Engineer: Which surface does the minibinder cover on this DUF4325 domain-containing protein from Campylobacterota?

The target sequence is: MERIVLKDFLGCNELGSRHKGRLIREKIKPILDKKEKVILDFEDIELATQAFLDEIFGIFVRAFGTNYIKDKLLIENVSPEIKKTINLIIAYSKKRNINFFYP

The starting binder is: SEKEKVELRKDNQEDLKDIVKFFYDAIKNKKKKKKFKKLVKKQEKKIEVVEKDILNASDKELKKYAKQLFKQIMILLKIIESFIDFDEEDVFNQ

Predicted starting complex, target first:
Amino acid sequence: MERIVLKDFLGCNELGSRHKGRLIREKIKPILDKKEKVILDFEDIELATQAFLDEIFGIFVRAFGTNYIKDKLLIENVSPEIKKTINLIIAYSKKRNINFFYP
Amino acid sequence: SEKEKVELRKDNQEDLKDIVKFFYDAIKNKKKKKKFKKLVKKQEKKIEVVEKDILNASDKELKKYAKQLFKQIMILLKIIESFIDFDEEDVFNQ
Repeated sequence: MERIVLKDFLGCNELGSRHKGRLIREKIKPILDKKEKVILDFEDIELATQAFLDEIFGIFVRAFGTNYIKDKLLIENVSPEIKKTINLIIAYSKKRNINFFYP
Repeated sequence: SEKEKVELRKDNQEDLKDIVKFFYDAIKNKKKKKKFKKLVKKQEKKIEVVEKDILNASDKELKKYAKQLFKQIMILLKIIESFIDFDEEDVFNQ
């Protein structure tokens, strides 16, 4: 099971850019396509915005549906605040997936 | 840099407006809808102030203002989330 420590992989603890979200998404997509599990480790992450989180969770849900990430894309050491924002992104994306294609 | 300033605004402005509109339209209770609009508008003004600071920021100031922008955005997201009843604890790994 692969683990990505976001702070270590990205070199920062303030996650507010779509570019950084895209780097994570591109890293984990081959793993998820093989139907394997991956852990995103939020240890020491101070800030995360919808822009970052949407590039990972929102895009996958809009392009492939919730089953693509369910039980495979795992999160650890996430603050309650950031976890709620992930849930917001997923709720929003589940209702906007019509005619969305993976970028 | 000027490219970084543009990217910060683009990443956050249009996306947040769409999210706000989506959840505003989903609120059915008239009192909650009015409260949502008031709180969101107040917080959006604070975000606009930081975005103006970013436009005028030096390269040395830009990291500081970007962090402030992210903090104000997270406050807006908290406001939106306080009006949503999430029943999705199983979404990610359970």

Analyst: It covers the target helix bearing Leu88 and Tyr92, the region around target Arg18 and Thr49, and a hydrophobic patch at target Phe57 and Ile75. All structures and outcomes here are computed by comparing predicted interfaces, not measured.

Engineer: Take serine in place of binder Glu51, phenylalanine in place of Leu77, valine in place of Glu89 and tyrosine in place of Phe92. Neither glutamate has a lasting contact, Leu77 meets target Gln50, and Phe92, in the tail, fills that patch.

Analyst: Predicted affinity increases, making this the incumbent. Binder Tyr92 keeps the patch and hydrogen-bonds to the target's Leu73 backbone. Phe77 extends to target Thr85 and Leu88, Val89 meets target Ala91, and Ser51 stays free. Fuller packing and the added bond plausibly help, though no mutation is isolated.

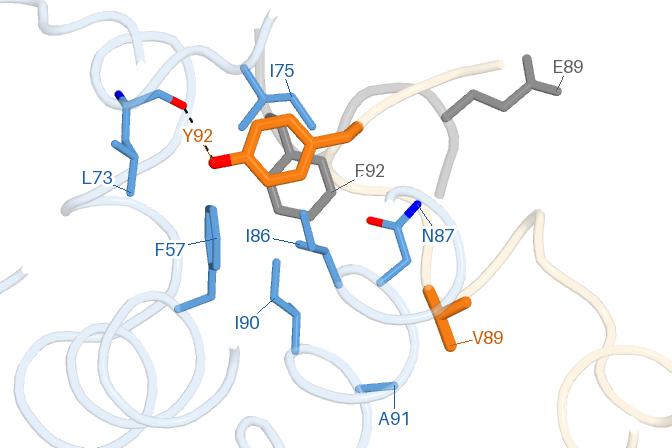
Tyrosine in place of Phe92 and valine in place of Glu89, near target Phe57, Leu73 and Ala91, with old side chains gray, new ones orange and target residues blue. Here and below, any dashes link polar atoms that lie close in one sampled model; a bond that most other predictions lack is treated as absent in the text.

Engineer: What about lysine in place of Asn12, tyrosine in place of Phe70, glycine in place of Asp90 and phenylalanine in place of Tyr92? Asn12 hydrogen-bonds to target Gly16, Thr49 and Gln50, Phe70 lies nearby, Asp90 is free, and Tyr92 bonds to target Leu73.

Analyst: The mutant is far inferior by the score. Lys12 finds no partner and Phe92 lacks the hydroxyl for target Leu73, so lost hydrogen bonds may be responsible.

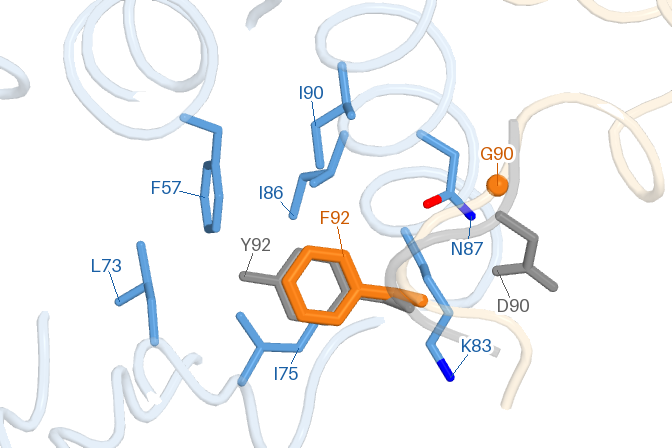
Phenylalanine in place of Tyr92 and glycine in place of Asp90, near target Phe57, Leu73 and Ile75.

Engineer: Consider proline in place of Asn12, lysine in place of Leu16, alanine in place of Lys21 and leucine in place of Phe70. Asn12 has those bonds, Leu16 touches target Gln50, Lys21 is free, and Phe70 covers target Glu14, Gly16, Leu47 and Thr49.

Analyst: This is predicted to be very damaging. The binder shifts, Pro12 and Lys16 lose contact, and Leu70 covers less. Proline cannot donate asparagine's hydrogen bonds, which may contribute.

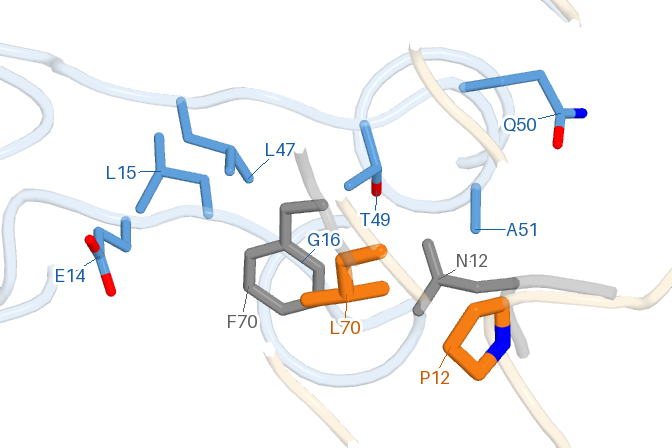
Leucine in place of Phe70 and proline in place of Asn12, near target Gly16, Thr49 and Gln50.

Engineer: And proline in place of Asp15, leucine in place of Ile19, asparagine in place of Phe23 and methionine in place of Phe70? Asp15 pairs with target Arg18, Ile19 and Phe23 meet target Tyr92, and Phe70 sits against target Thr49.

Analyst: Predicted affinity decreases sharply. Met70 and Leu19 keep their partners, but Pro15 gives up the salt bridge. Asn23 bonds to target Tyr92 while abandoning Leu88 and Ala91, probably a poor trade on a hydrophobic surface.

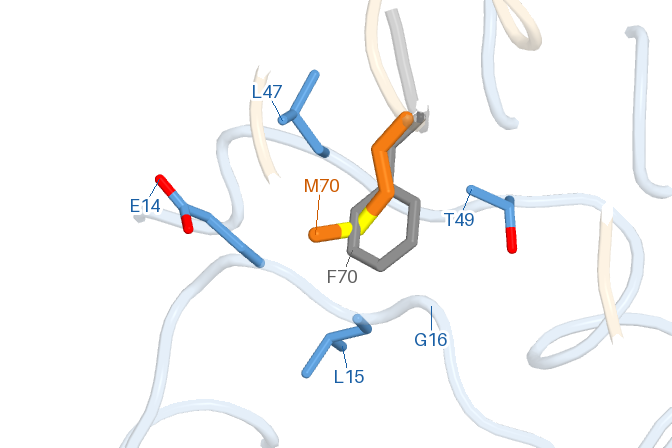
Methionine in place of Phe70, near target Glu14, Leu47 and Thr49.

Engineer: How about tyrosine in place of Ile73, which rests on target Thr49 from the binder's fourth helix?

Analyst: It is predicted to be helpful and joins the incumbent. Tyr73 only grazes Thr49, so its own contacts don't explain the gain. Neighbours may be settling better: binder Asn12, Glu14 and Phe70 gain packing on target Ala51, Arg18 and Leu15 respectively, although binder Asp15 loses its salt bridge.

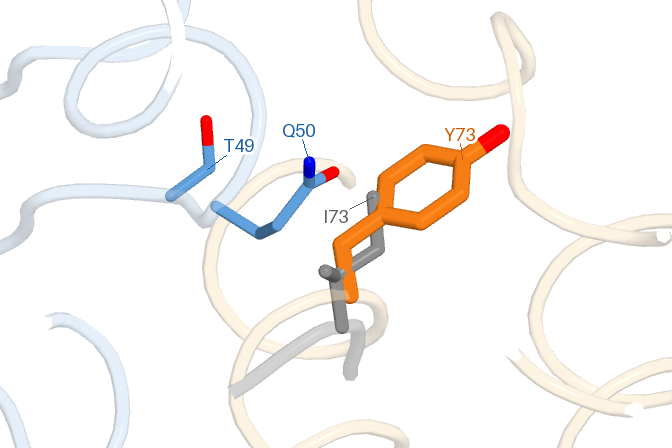
Tyrosine in place of Ile73, beside target Thr49 and Gln50.

Engineer: Take leucine in place of Phe23, tryptophan in place of Tyr73, glutamate in place of Lys78 and threonine in place of Glu88. Phe23 covers target Leu88 and Tyr92, Tyr73 and Lys78 make glancing contacts, and Glu88's backbone bonds to target Lys94.

Analyst: The combination is predicted to be very harmful. The binder moves, Trp73 meets target Gln50, Leu23 loses contact, and Asn12's bonds disappear. The smaller leucine and bulkier tryptophan could each disturb the fit.

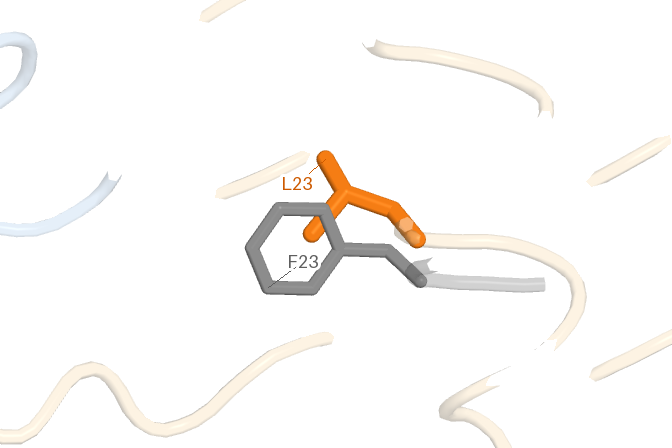
Leucine in place of Phe23, with the old binder overlaid on the new pose and no target residue near enough to draw.

Engineer: What of lysine in place of Glu14, leucine in place of Phe77, phenylalanine in place of Val89 and glutamate in place of Asp90? In order, the originals contact target Arg18, Gln50 and Leu88, Asn87, and Lys94.

Analyst: By the score, it is much inferior. Both mutated acids lose their salt bridges, Leu77 misses target Leu88, and Asn12's bonds go. Phe89 reaches target Ala91 and Lys95, apparently without compensating. Lys14 may also be repelled by target Arg18.

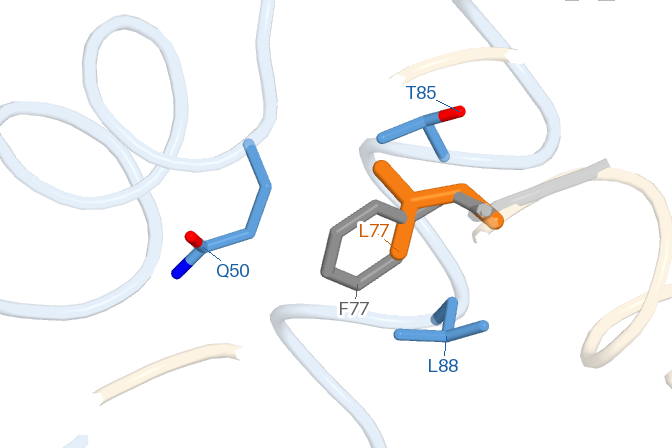
Leucine in place of Phe77, near target Gln50, Thr85 and Leu88.

Engineer: Suppose we have asparagine in place of Asp18, glutamine in place of Lys71, arginine in place of Lys78 and leucine in place of Gln94. Lys71 leans on target Leu47; the others only brush the target.

Analyst: They are predicted to be harmless, with no clear gain, so the incumbent stays. Gln71 keeps target Leu47, while Arg78 and Leu94 meet target Glu81 and Lys84. These peripheral contacts seem to matter little.

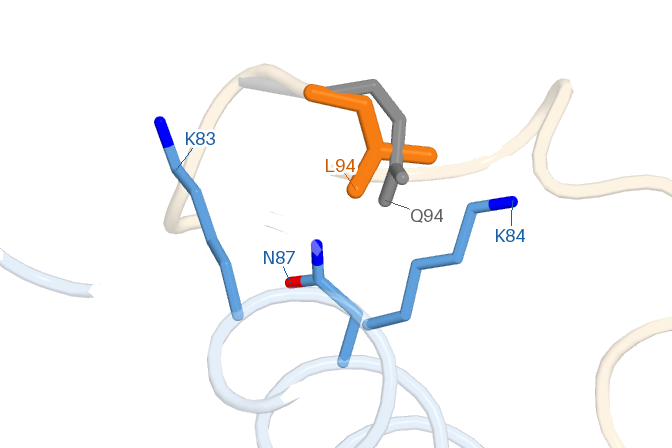
Leucine in place of Gln94, near target Lys83, Lys84 and Asn87.

Engineer: What does proline in place of binder Glu14 do? That loop glutamate lies along target Arg18 and forms a salt bridge.

Analyst: Predicted affinity decreases. Pro14 makes no lasting contact, and binder Asn12 loses its hydrogen bonds, suggesting that the rigid ring distorts this stretch.

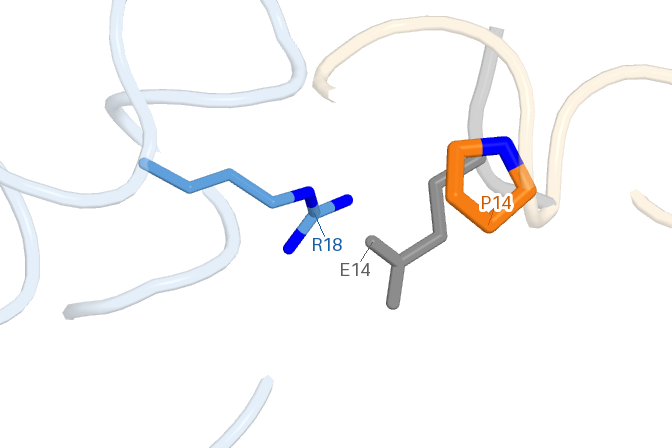
Proline in place of Glu14, by target Arg18.

Engineer: And methionine in place of that Glu14, with arginine in place of Lys71, alanine in place of Lys78 and serine in place of Ile84? Lys71 touches target Leu47, Lys78 skims target Glu81, and Ile84 meets target Leu88.

Analyst: Predicted affinity is about unchanged, and the incumbent stands. Met14 still lies along target Arg18, while the other three touch only lightly. Packing against the arginine may therefore matter more than pairing with its charge.

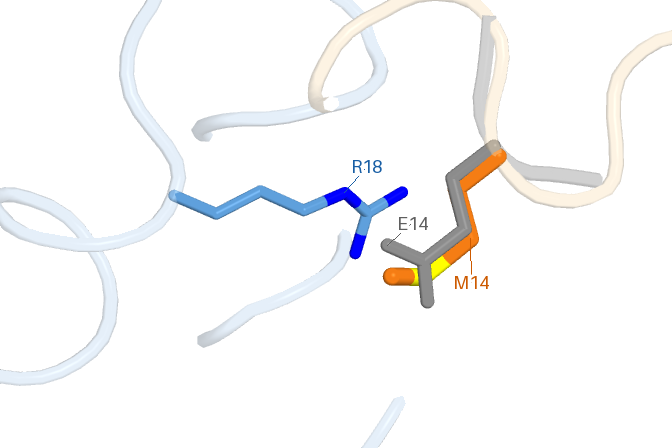
Methionine in place of Glu14, by target Arg18.

Engineer: Consider serine in place of Lys67, tyrosine in place of Phe70, proline in place of Lys78 and glutamine in place of Asn93. Lys67 pairs with target Glu14 and Glu46, Phe70 covers target Leu15 and Thr49, Lys78 is marginal, and Asn93's backbone bonds to target Lys83.

Analyst: This is predicted to be severely damaging. No reliable binding arrangement emerges, so contacts cannot be read. Losing the positive charge and putting proline inside a helix are both plausible causes.

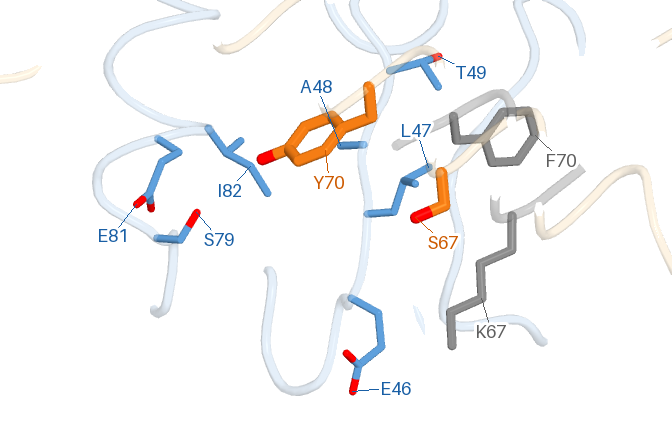
Tyrosine in place of Phe70 and serine in place of Lys67, near target Glu46, Leu47 and Thr49.

Engineer: What about leucine in place of Phe22, which rests on target Tyr92 and Lys95 from the second helix?

Analyst: Predicted affinity decreases greatly. Leu22 keeps both partners and adds target Arg96, so its contacts alone don't explain this. The flat ring may position the binder better, since binder Asp11 and Glu14 lose contacts with target Arg18.

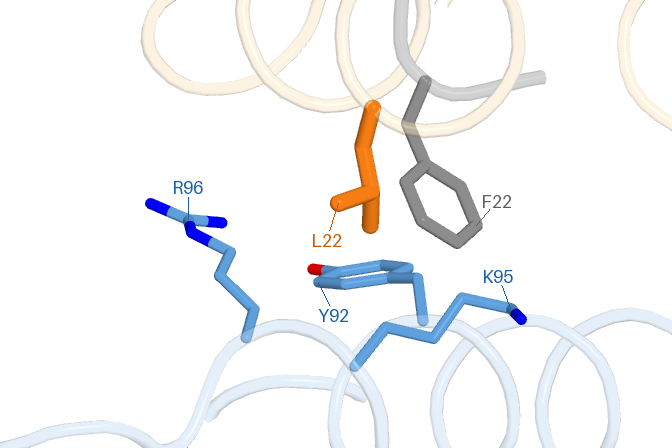
Leucine in place of Phe22, near target Tyr92, Lys95 and Arg96.

Engineer: And glycine in place of Ser1, which has no persistent target contact?

Analyst: It is predicted to be tolerated but is not kept. Gly1 is equally uninvolved, as expected for a free terminus.

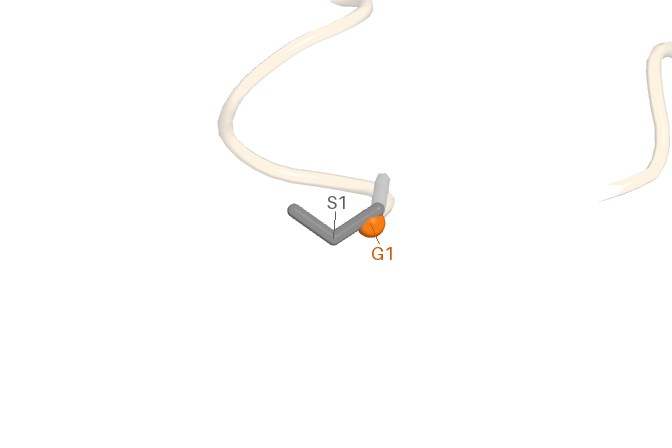
Glycine in place of Ser1, with no target residue near enough to draw.

Engineer: Take lysine in place of Asn56, leucine in place of Phe77, phenylalanine in place of Glu81 and tyrosine in place of Val89. Asn56 is free, Phe77 spans target Gln50 and Leu88, Glu81 hydrogen-bonds to target Thr85, and Val89 touches target Asn87.

Analyst: The mutant is markedly inferior by the score. Phe81 keeps the packing but cannot form those bonds, Leu77 touches only target Thr85, and Tyr89 meets target Ala91. The fourth helix probably loses some grip, though the mutations cannot be separated.

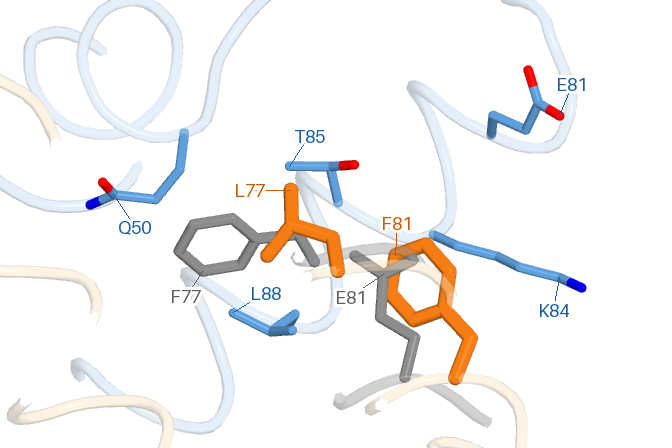
Phenylalanine in place of Glu81 and leucine in place of Phe77, near target Gln50, Thr85 and Leu88.

Engineer: How does leucine in place of Phe70 fare alone? The ring covers target Glu14, Leu15, Gly16 and Thr49.

Analyst: It is predicted to be harmless, leaving the incumbent as it is. Leu70 loses only target Leu15, so an aliphatic side chain seems sufficient. The earlier loss involving Leu70 probably owed more to its companion mutations.

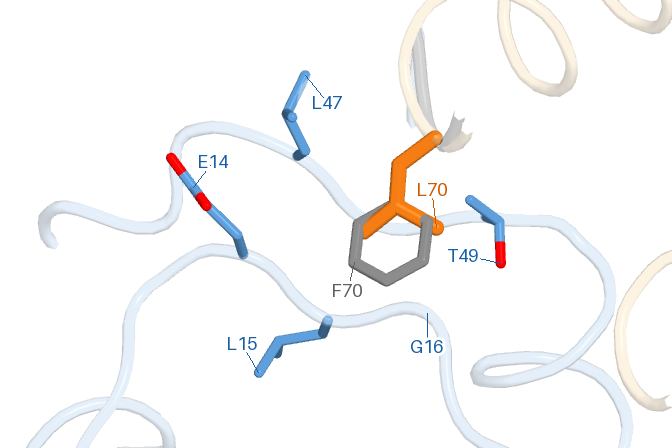
Leucine in place of Phe70, near target Glu14, Gly16 and Thr49.

Engineer: What about leucine in place of Asn12, arginine in place of Glu14, tyrosine in place of Lys67 and arginine in place of Phe70? In order, the originals engage target Gly16 and Thr49, Arg18, Glu14 and Glu46, and Leu15.

Analyst: They are predicted to be highly harmful, and no dependable complex emerges. Presumably, removing hydrogen bonds and salt bridges while adding positive charge near target Arg18 undermines this whole region.

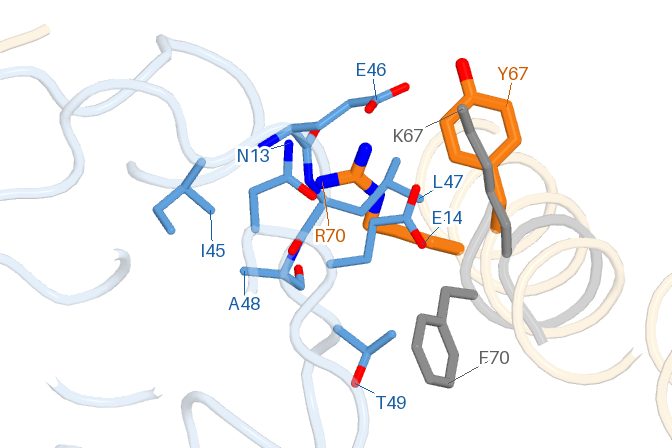
Arginine in place of Phe70 and tyrosine in place of Lys67, overlaid on the earlier pose near target Glu14, Glu46 and Leu47.

Engineer: Which design is best overall?

Analyst: The incumbent, with Ser51, Tyr73, Phe77, Val89 and Tyr92. It is far superior to the start by the score, and its interface is confidently predicted.

Its sequence is: SEKEKVELRKDNQEDLKDIVKFFYDAIKNKKKKKKFKKLVKKQEKKIEVVSKDILNASDKELKKYAKQLFKQYMILFKIIESFIDFDEVDVYNQ

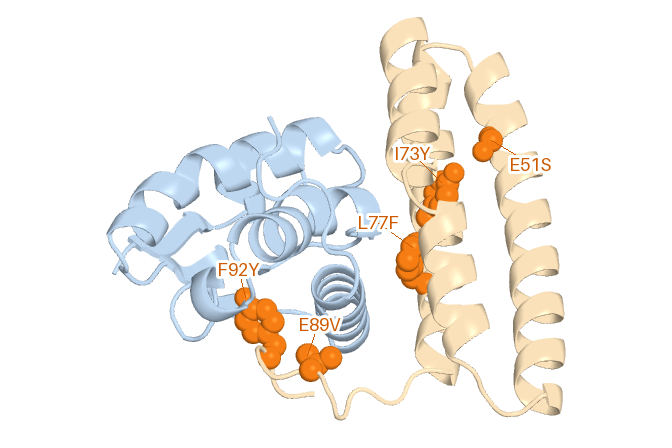
The whole final complex, with the target pale blue, the binder pale orange and side chains that differ from the start as orange spheres.

Engineer: So what does this target want from a binder?

Analyst: The predictions favor aromatic rings at binder positions 22, 23 and 77 against the target's helices, and tyrosine at 92, filling the hydrophobic patch while bonding to the backbone. They favor Asn12 bonding to target Gly16 and Thr49, a long side chain such as glutamate or methionine at 14 along target Arg18, and Lys67 facing the target's glutamates. Position 73 prefers tyrosine to isoleucine, and 70 accepts phenylalanine or leucine. The single mutations give the firmest evidence; the rest comes from combinations.

The predictions argue against leucine at 22, proline at 14 and, less certainly, positive charge at 14 or anything that breaks Asn12's hydrogen bonds.